A nanobody against a bacterial DNA repair methyltransferase

A surface that mixes oily and charged side chains poses two problems at once: a binder must cover the nonpolar groups, and it must offer partners to any polar groups it cuts off from water. The site considered here, formed by helices and loops of a bacterial methylated-DNA--[protein]-cysteine S-methyltransferase, was such a surface. Every structure and every effect on binding came from a model that predicts and rates interfaces, and none was measured.

The target sequence: MKEKSPTAERSPRWQAIYEVVARIPYGRVATYGQVAALAGYPGRARQVGYALAGMPEDLDLPWHRVINAQGEVSPRTWTKIHEFQQVLLEREGIVFKGVRLDLKCYRWEPEDS

The starting nanobody: EVQLVESGGGLVQPGGSLTLSCAASGFSIRLAIMAWYRQAPGKKRELVAGIVRRGETIYMDSVKGRFTISRDNAKNSVYLQMNSLRAEDTAVYYCARIGLLLGVESDKEDSWGQGTLVTVSS

Predicted complex (target, then binder):
């Protein structure tokens, strides 16, 4: 067996979450609860937030496409990431009224299995 | 051990130019979200310009066309070229690395320099 240098160790839950986030299409969004359910962890929306907050900086996932259940980018006292999130989504063609987008227009609807 | 050290602030006449520099250590700026913020007396700190992962740039409307953010990955440094300066640009300018705290509280916070003062006056 050829040994490779591991980069980062991630739990299977976080890996499942990252795989769902990677699938969110350009110009679409998913809520934290939606990502959790699709990853196999319904009701675990907070775990999506933890996984994204702990995402390695070299991992290039569309984290900006994950939004709260109200369709809002939410300001925080510890980070200004919400300002960048909104700009990135606007460049994908998403229209905001204030800090809120219309989830009926922009929510990702993955195909049924 | 993340450190951000700004330099290049000073006194300049309206219409003049300055280049701000931000030397980063303790992390690589190449994949980071880096930004310049400013805070004028009596105002809240506001985003001026950002450079996101993969090099895309963001500017507030009032500085668009006058200010340019750039980075030099070899020097692990971020720059703000400020042209056509106005009195309203007077502020302390801060370099920041923006943390990914989405949806929950985390110990991954933004990192800030101590700031460099830019004064634009006749």
């Amino acid at each position: 067996m050829k040994e490779k240098s591991p980069t980062a160790e991630r739990s299977p839950r976080w890996q499942a979450i990252y795989e769902v986030v990677a699938r969110i299409p350009y110009g679409r969004v998913a809520t934290y609860g939606q990502v959790a359910a699709l990853a196999g962890y319904p009701g675990r929306a907070r775990q999506v937030g933890y996984a994204l907050a702990g995402m390695p900086e070299d991992l290039d996932l569309p984290w900006h496409r994950v939004i709260n259940a109200q369709g809002e980018v939410s300001p925080r006292t510890w980070t200004k990431i919400h300002e960048f999130q909104q700009v990135l989504l606007e460049r994908e063609g998403i229209v905001f009224k204030g800090v809120r987008l219309d989830l009926k227009c922009y929510r990702w609807e993955p195909e049924d299995s | 051990e993340v450190q951000l050290v700004e330099s290049g602030g000073g006194l300049v006449q309206p219409g003049g130019s300055l280049t701000l520099s931000c030397a980063a250590s303790g992390f690589s700026i190449r994949l980071a979200i880096m930004a310049w913020y400013r805070q004028a007396p009596g105002k809240k700190r506001e985003l001026v310009a950002g450079i996101v992962r993969r090099g895309e740039t963001i500017y507030m409307d009032s500085v668009k066309g006058r200010f340019t953010i750039s980075r030099d990955n070899a020097k692990n440094s971020v720059y703000l070229q400020m042209n056509s300066l106005r009195a309203e640009d007077t502020a302390v300018y801060y370099c920041a690395r923006i943390g990914l705290l989405l949806g929950v509280e985390s110990d991954k916070e933004d990192s800030w320099g101590q700031g460099t003062l830019v004064t634009v006056s006749s």

Residues are numbered sequentially along each chain, not by an antibody scheme. Mutations always refer to the binder, and each variant was built on the parent sequence, the best design up to that point.

The first variant combined I33W, G103I, S106D and D110S. In CDR1, the binder's Ile33 lay against target Trp63 and Phe84. In CDR3, Gly103 and Ser106 only grazed the target, while Asp110 hydrogen-bonded to target Thr79 and the Lys80 backbone. Predicted binding was far weaker, and the nanobody could not be placed reliably. Crowding by tryptophan or loss of the aspartate's bonds could have been responsible, but the four effects could not be separated.

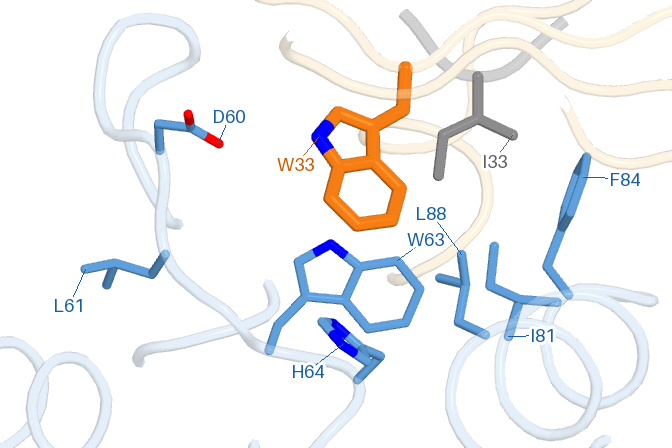
I33W near target Trp63 and Phe84, with the old side chain in gray, the new one in orange and target residues in blue. These views use one predicted model apiece and draw its polar contacts as dashes; some don't hold up in repeat predictions, and the text doesn't count them.

G50W put a large ring into CDR2, where the binder's Gly50 had brushed target Phe84. Computed binding went down. No dependable pose emerged, although a plausible reading is that glycine left room that Phe84 needed.

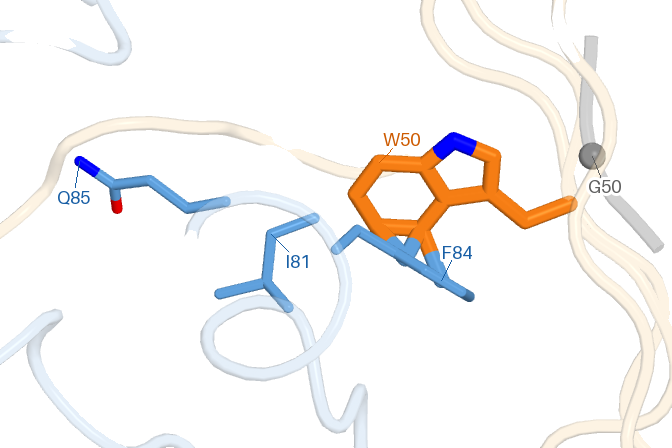
G50W beside target Ile81, Phe84 and Gln85.

Next came I29V, L31S, V52L and R54N. The binder's Ile29 had no consistent partner, its Leu31 touched target Asp58, its Val52 touched target Leu88, and its Arg54 formed a salt bridge with target Asp60. The modelled interface improved, and all four mutations entered the parent sequence. The new Leu52 reached target Phe84 as well as Leu88, the new Ser31 met target Glu57, and the new Asn54 hydrogen-bonded to target Asp60. Fuller coverage of the nonpolar helix face by leucine may have helped, though it was never tested alone.

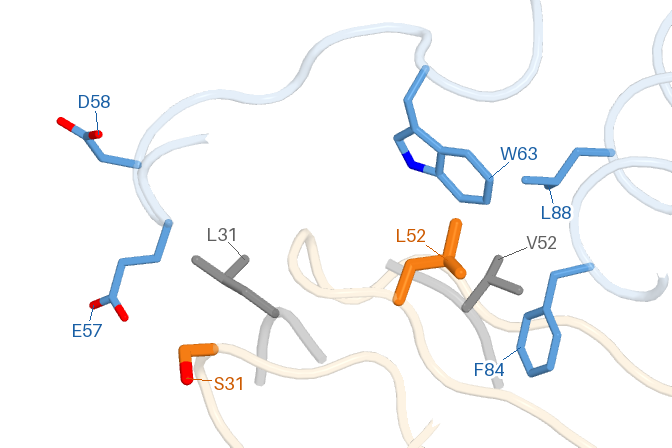
V52L and L31S with target Glu57, Asp58, Phe84 and Leu88.

R30K, I58R, L101Y and D110G were then made together. The binder's Arg30 and Leu101 made little or no contact, its Ile58 covered target Phe84, Val87 and Leu88, and its Asp110 bonded to the target loop from Trp78 to Lys80. Computed binding fell sharply, leaving no credible pose. Placing a charge on a nonpolar patch and removing a hydrogen-bonding side chain were both likely costs.

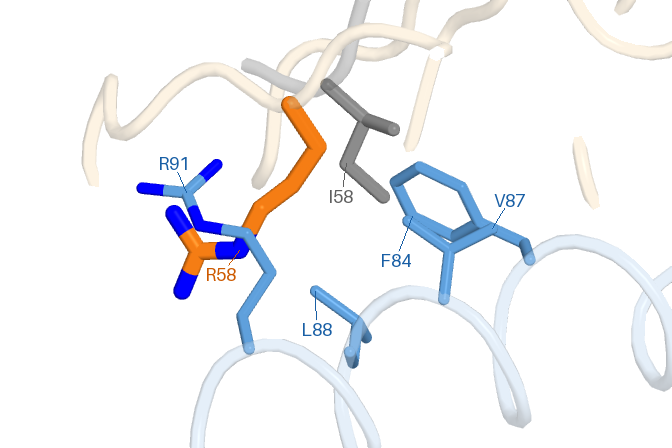
I58R facing target Phe84, Val87, Leu88 and Arg91.

D110Y changed only the binder aspartate that bonded to target Trp78, Thr79 and Lys80. Predicted binding was weaker. Tyrosine rested against target Lys80 without any of those hydrogen bonds, and the binder's Gly99 lost its backbone bond to target Thr79. A compact carboxylate can accept bonds from a hydroxyl and a backbone amide together, which probably suited this loop.

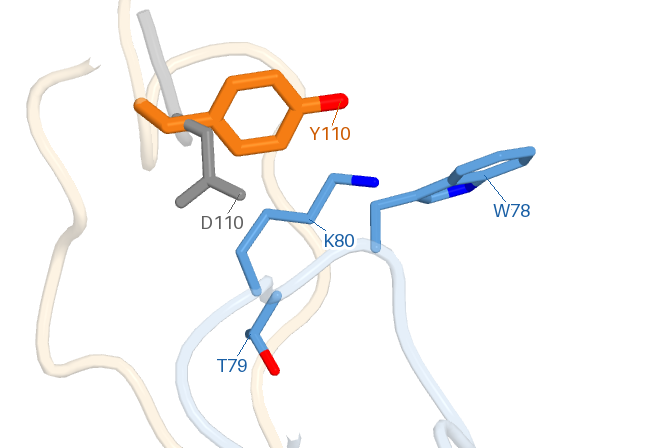
D110Y at target Trp78, Thr79 and Lys80.

R53W replaced a CDR2 arginine that hydrogen-bonded to the backbone of target Pro56. The modelled interface deteriorated. Tryptophan touched target Met55, Asp60 and Trp63 and bonded to Asp60, while the binder's Val104 lost contact with target Tyr50. Gaining neighbors was not enough, perhaps because arginine was the better donor for this loop's backbone carbonyls.

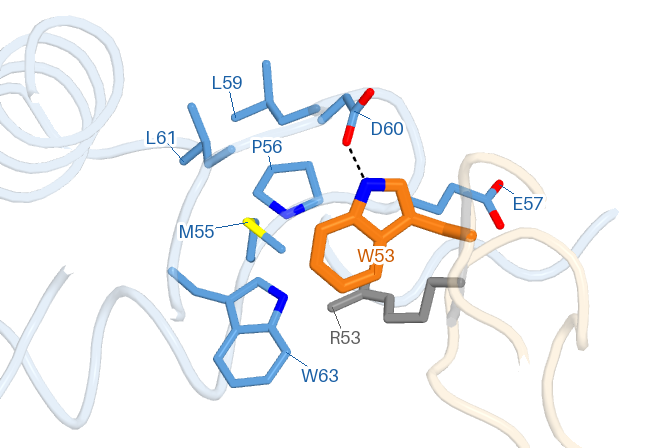
R53W among target Met55, Pro56, Asp60 and Trp63.

S31R and I58E altered the binder serine beside target Glu57 and the isoleucine on target Phe84, Val87 and Leu88. The pair was expected to reduce affinity greatly, and the model found no convincing arrangement. Both charges had now fared badly at binder position 58, suggesting a need for nonpolar character, although each came with other mutations.

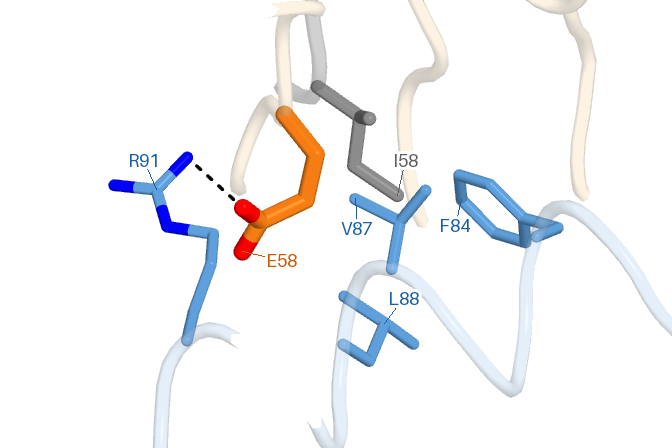
I58E facing target Phe84, Val87, Leu88 and Arg91.

G99R added a side chain to a CDR3 glycine whose backbone bonded to target Thr79. Predicted binding was much stronger, and this variant became the parent sequence. Arginine kept that bond and gained no steady contact, while the binder's Ile58 drew away from target Leu88, so the contacts did not explain the gain. One possibility is that replacing flexible glycine steadied the loop, provided the new residue preserved the backbone bond.

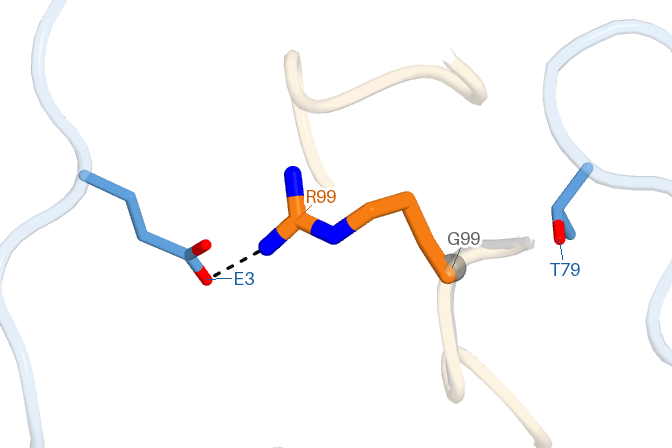
G99R with target Glu3 and Thr79.

Another variant carried S31T, N54R, R99D and L101V. The binder's Ser31, Asn54 and Arg99 had hydrogen-bonded to target Glu57, Asp60 and Thr79, respectively, and its Leu101 made only glancing contacts. Computed binding dropped. The threonine kept its bond, but the new arginine touched target Asp60 without bonding, and the aspartate lost the backbone bond to target Thr79. The binder's Thr57 also released target Arg91. These losses may have outweighed new framework bonds to target Lys80 and Glu83.

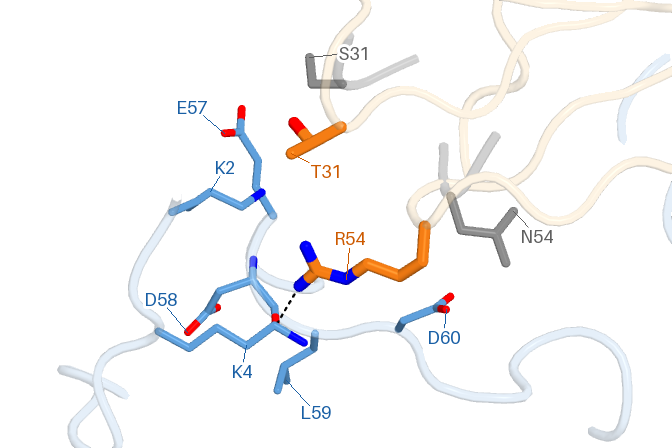
N54R and S31T near target Glu57, Asp58 and Asp60.

S31G and R99L revisited the binder serine bonded to target Glu57 and the arginine whose backbone held target Thr79. Computed binding went up, and both mutations joined the parent sequence. Glycine hardly reached Glu57, whereas leucine preserved the bond to Thr79. Neither the serine's bond nor the arginine's charge appeared essential, but no new contact accounted for the improvement.

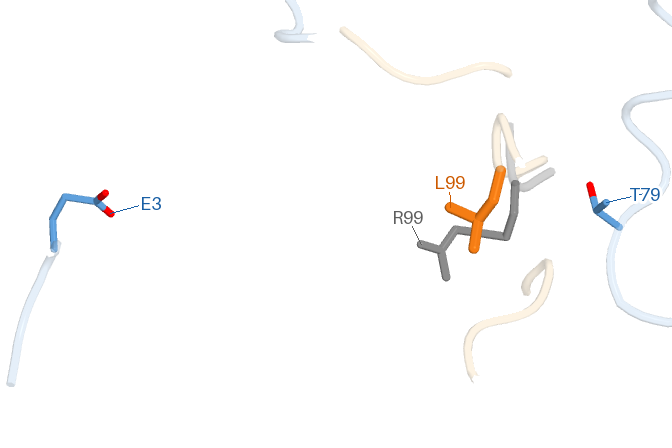
R99L with target Glu3 and Thr79.

L101V, L102N, G103V and V104L rewrote a stretch of CDR3. The binder's Leu101 had lain on target Trp78 and Thr79, and its Leu102 on target Trp63, Ile81 and Gln85. Its Gly103 backbone bonded to target Tyr32, and its Val104 covered target Gly49 and Tyr50. The modelled interface deteriorated severely. The nanobody shifted, bringing the new Asn102 to target Gly49 and Tyr50 and the new Leu104 to target Arg46. Exchanging leucine for polar asparagine may have removed a hydrophobic anchor, though any of the four could have contributed.

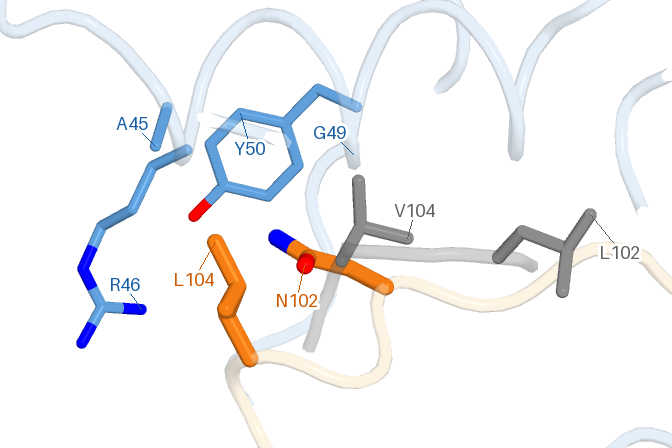
L102N and V104L near target Arg46, Gly49 and Tyr50, with the old binder laid onto the new pose.

R53K, T57E, I58N and L100V followed. The binder's Arg53 had bonded to the backbone of target Met55 and Pro56, and its Thr57 backbone to target Arg91. Its Ile58 sat on target Phe84 and Val87, and its Leu100 on target Trp63 and Ile81. Predicted binding was far weaker. The lysine and glutamate made only faint contacts, the asparagine traded nonpolar packing for a bond to target Arg91, and the valine met target Leu52 and Trp63 but not Ile81. Polar and nonpolar losses probably added up.

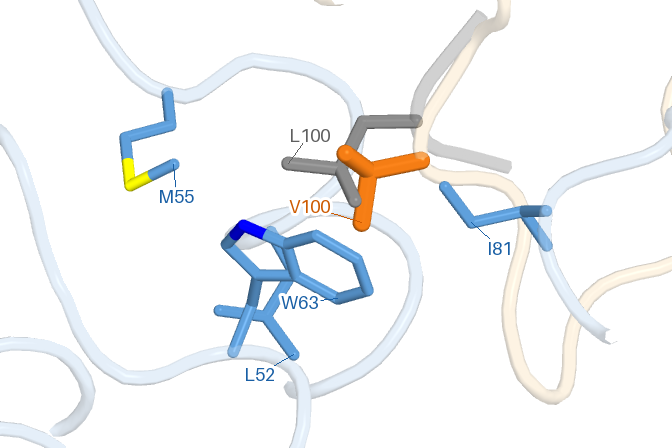
L100V among target Leu52, Met55, Trp63 and Ile81.

G50K returned to the binder glycine at the edge of target Phe84. This single change was expected to reduce affinity markedly, and it left the pose uncertain. Together with the tryptophan result, it suggested little room for a large side chain, with burial of charge perhaps an added penalty.

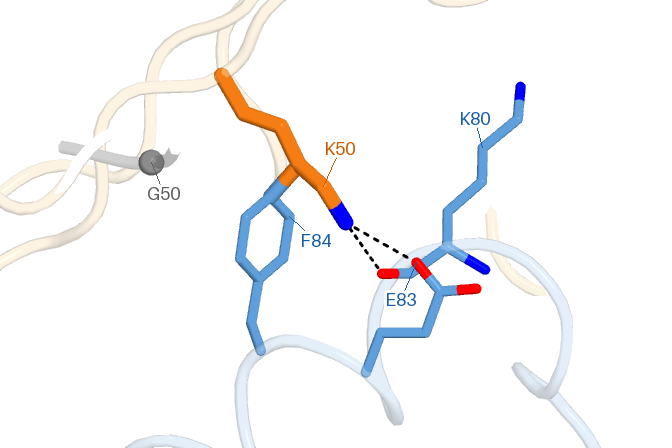
G50K beside target Lys80, Glu83 and Phe84.

I98L swapped in an isomer of the CDR3 isoleucine that touched target Lys80, Ile81 and Phe84. Computed binding went down. Leucine kept the same partners and the binder even gained contacts elsewhere, so the cause was unclear. Isoleucine's branch close to the backbone may simply have fitted better.

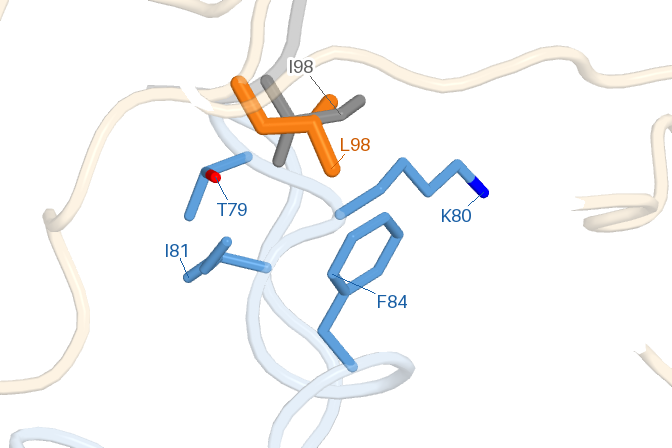
I98L against target Lys80, Ile81 and Phe84.

D110I put a hydrocarbon in place of the binder aspartate bonded to target Trp78, Thr79 and Lys80. The modelled interface deteriorated greatly. Isoleucine merely leaned on Thr79, and other contacts disappeared, including the bond from binder Tyr37 to target Glu83. As with tyrosine, packing apparently could not replace the aspartate's hydrogen bonds.

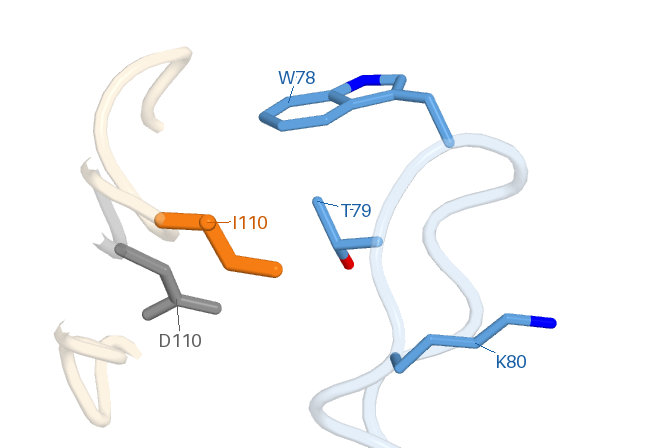
D110I at target Trp78, Thr79 and Lys80.

G50N, I98F, L102F and V104A came as a group. The binder's Gly50 and Ile98 had bordered target Phe84, its Leu102 lay on target Trp63, Ile81 and Gln85, and its Val104 on target Gly49 and Tyr50. Predicted binding was much weaker, with no trustworthy pose to inspect. Three larger residues around the same nonpolar patch may have overfilled it.

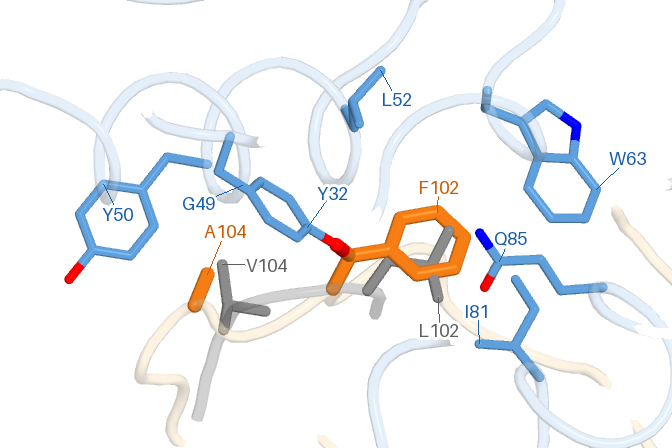
L102F and V104A near target Gly49, Tyr50, Trp63 and Ile81.

L101F enlarged the binder leucine resting on target Trp78 and Thr79. Computed binding declined. Phenylalanine touched target Ala53 instead, and leaving the Trp78 loop seemed to cost more than was gained from a new salt bridge between binder Arg30 and target Glu57.

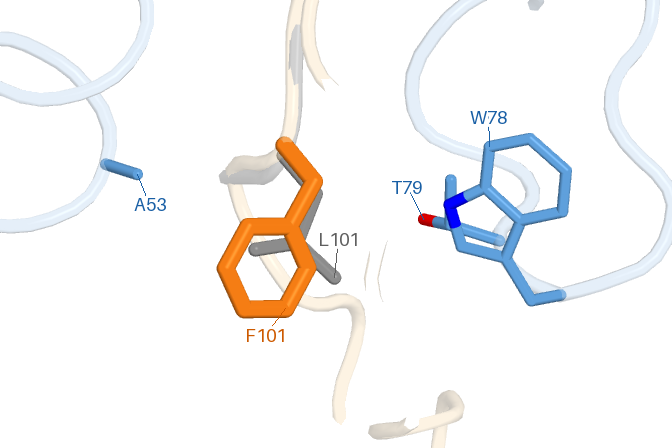
L101F with target Ala53, Trp78 and Thr79.

The best design overall was the parent sequence produced by S31G and R99L. It differed from the start by I29V, L31G, V52L, R54N and G99L, its predicted binding was far stronger, and its interface was modelled with confidence.

Its sequence: EVQLVESGGGLVQPGGSLTLSCAASGFSVRGAIMAWYRQAPGKKRELVAGILRNGETIYMDSVKGRFTISRDNAKNSVYLQMNSLRAEDTAVYYCARILLLLGVESDKEDSWGQGTLVTVSS

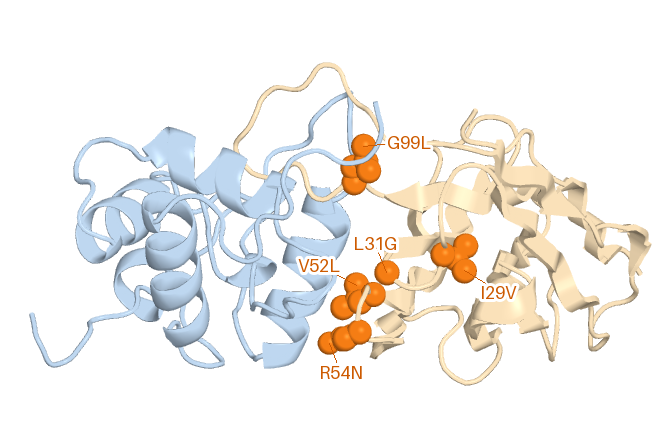
The whole final complex, with the target in pale blue, the binder in pale orange and the side chains that differ from the start as orange spheres.

For this target, the predictions favored aliphatic side chains over the patch formed by target Trp63, Ile81, Phe84, Val87 and Leu88. The binder supplied these through Ile33, Leu47, Leu52, Ile58, Ile98, Leu100 and Leu102, with its Gly50 apparently leaving room for target Phe84. Around that patch, they favored specific polar partners: binder Asp110 and the backbone of binder Leu99 for the target loop around Thr79, binder Arg53 for the target backbone at Met55 and Pro56, and binder Asn54 for target Asp60. They disfavored bulk at binder position 50, glycine at 99, aromatic rings at 53 and 101, any replacement tried at 110, and even leucine at 98. Less certainly, since the evidence came from combined mutations, they also argued against polar or charged residues at binder positions 58 and 102.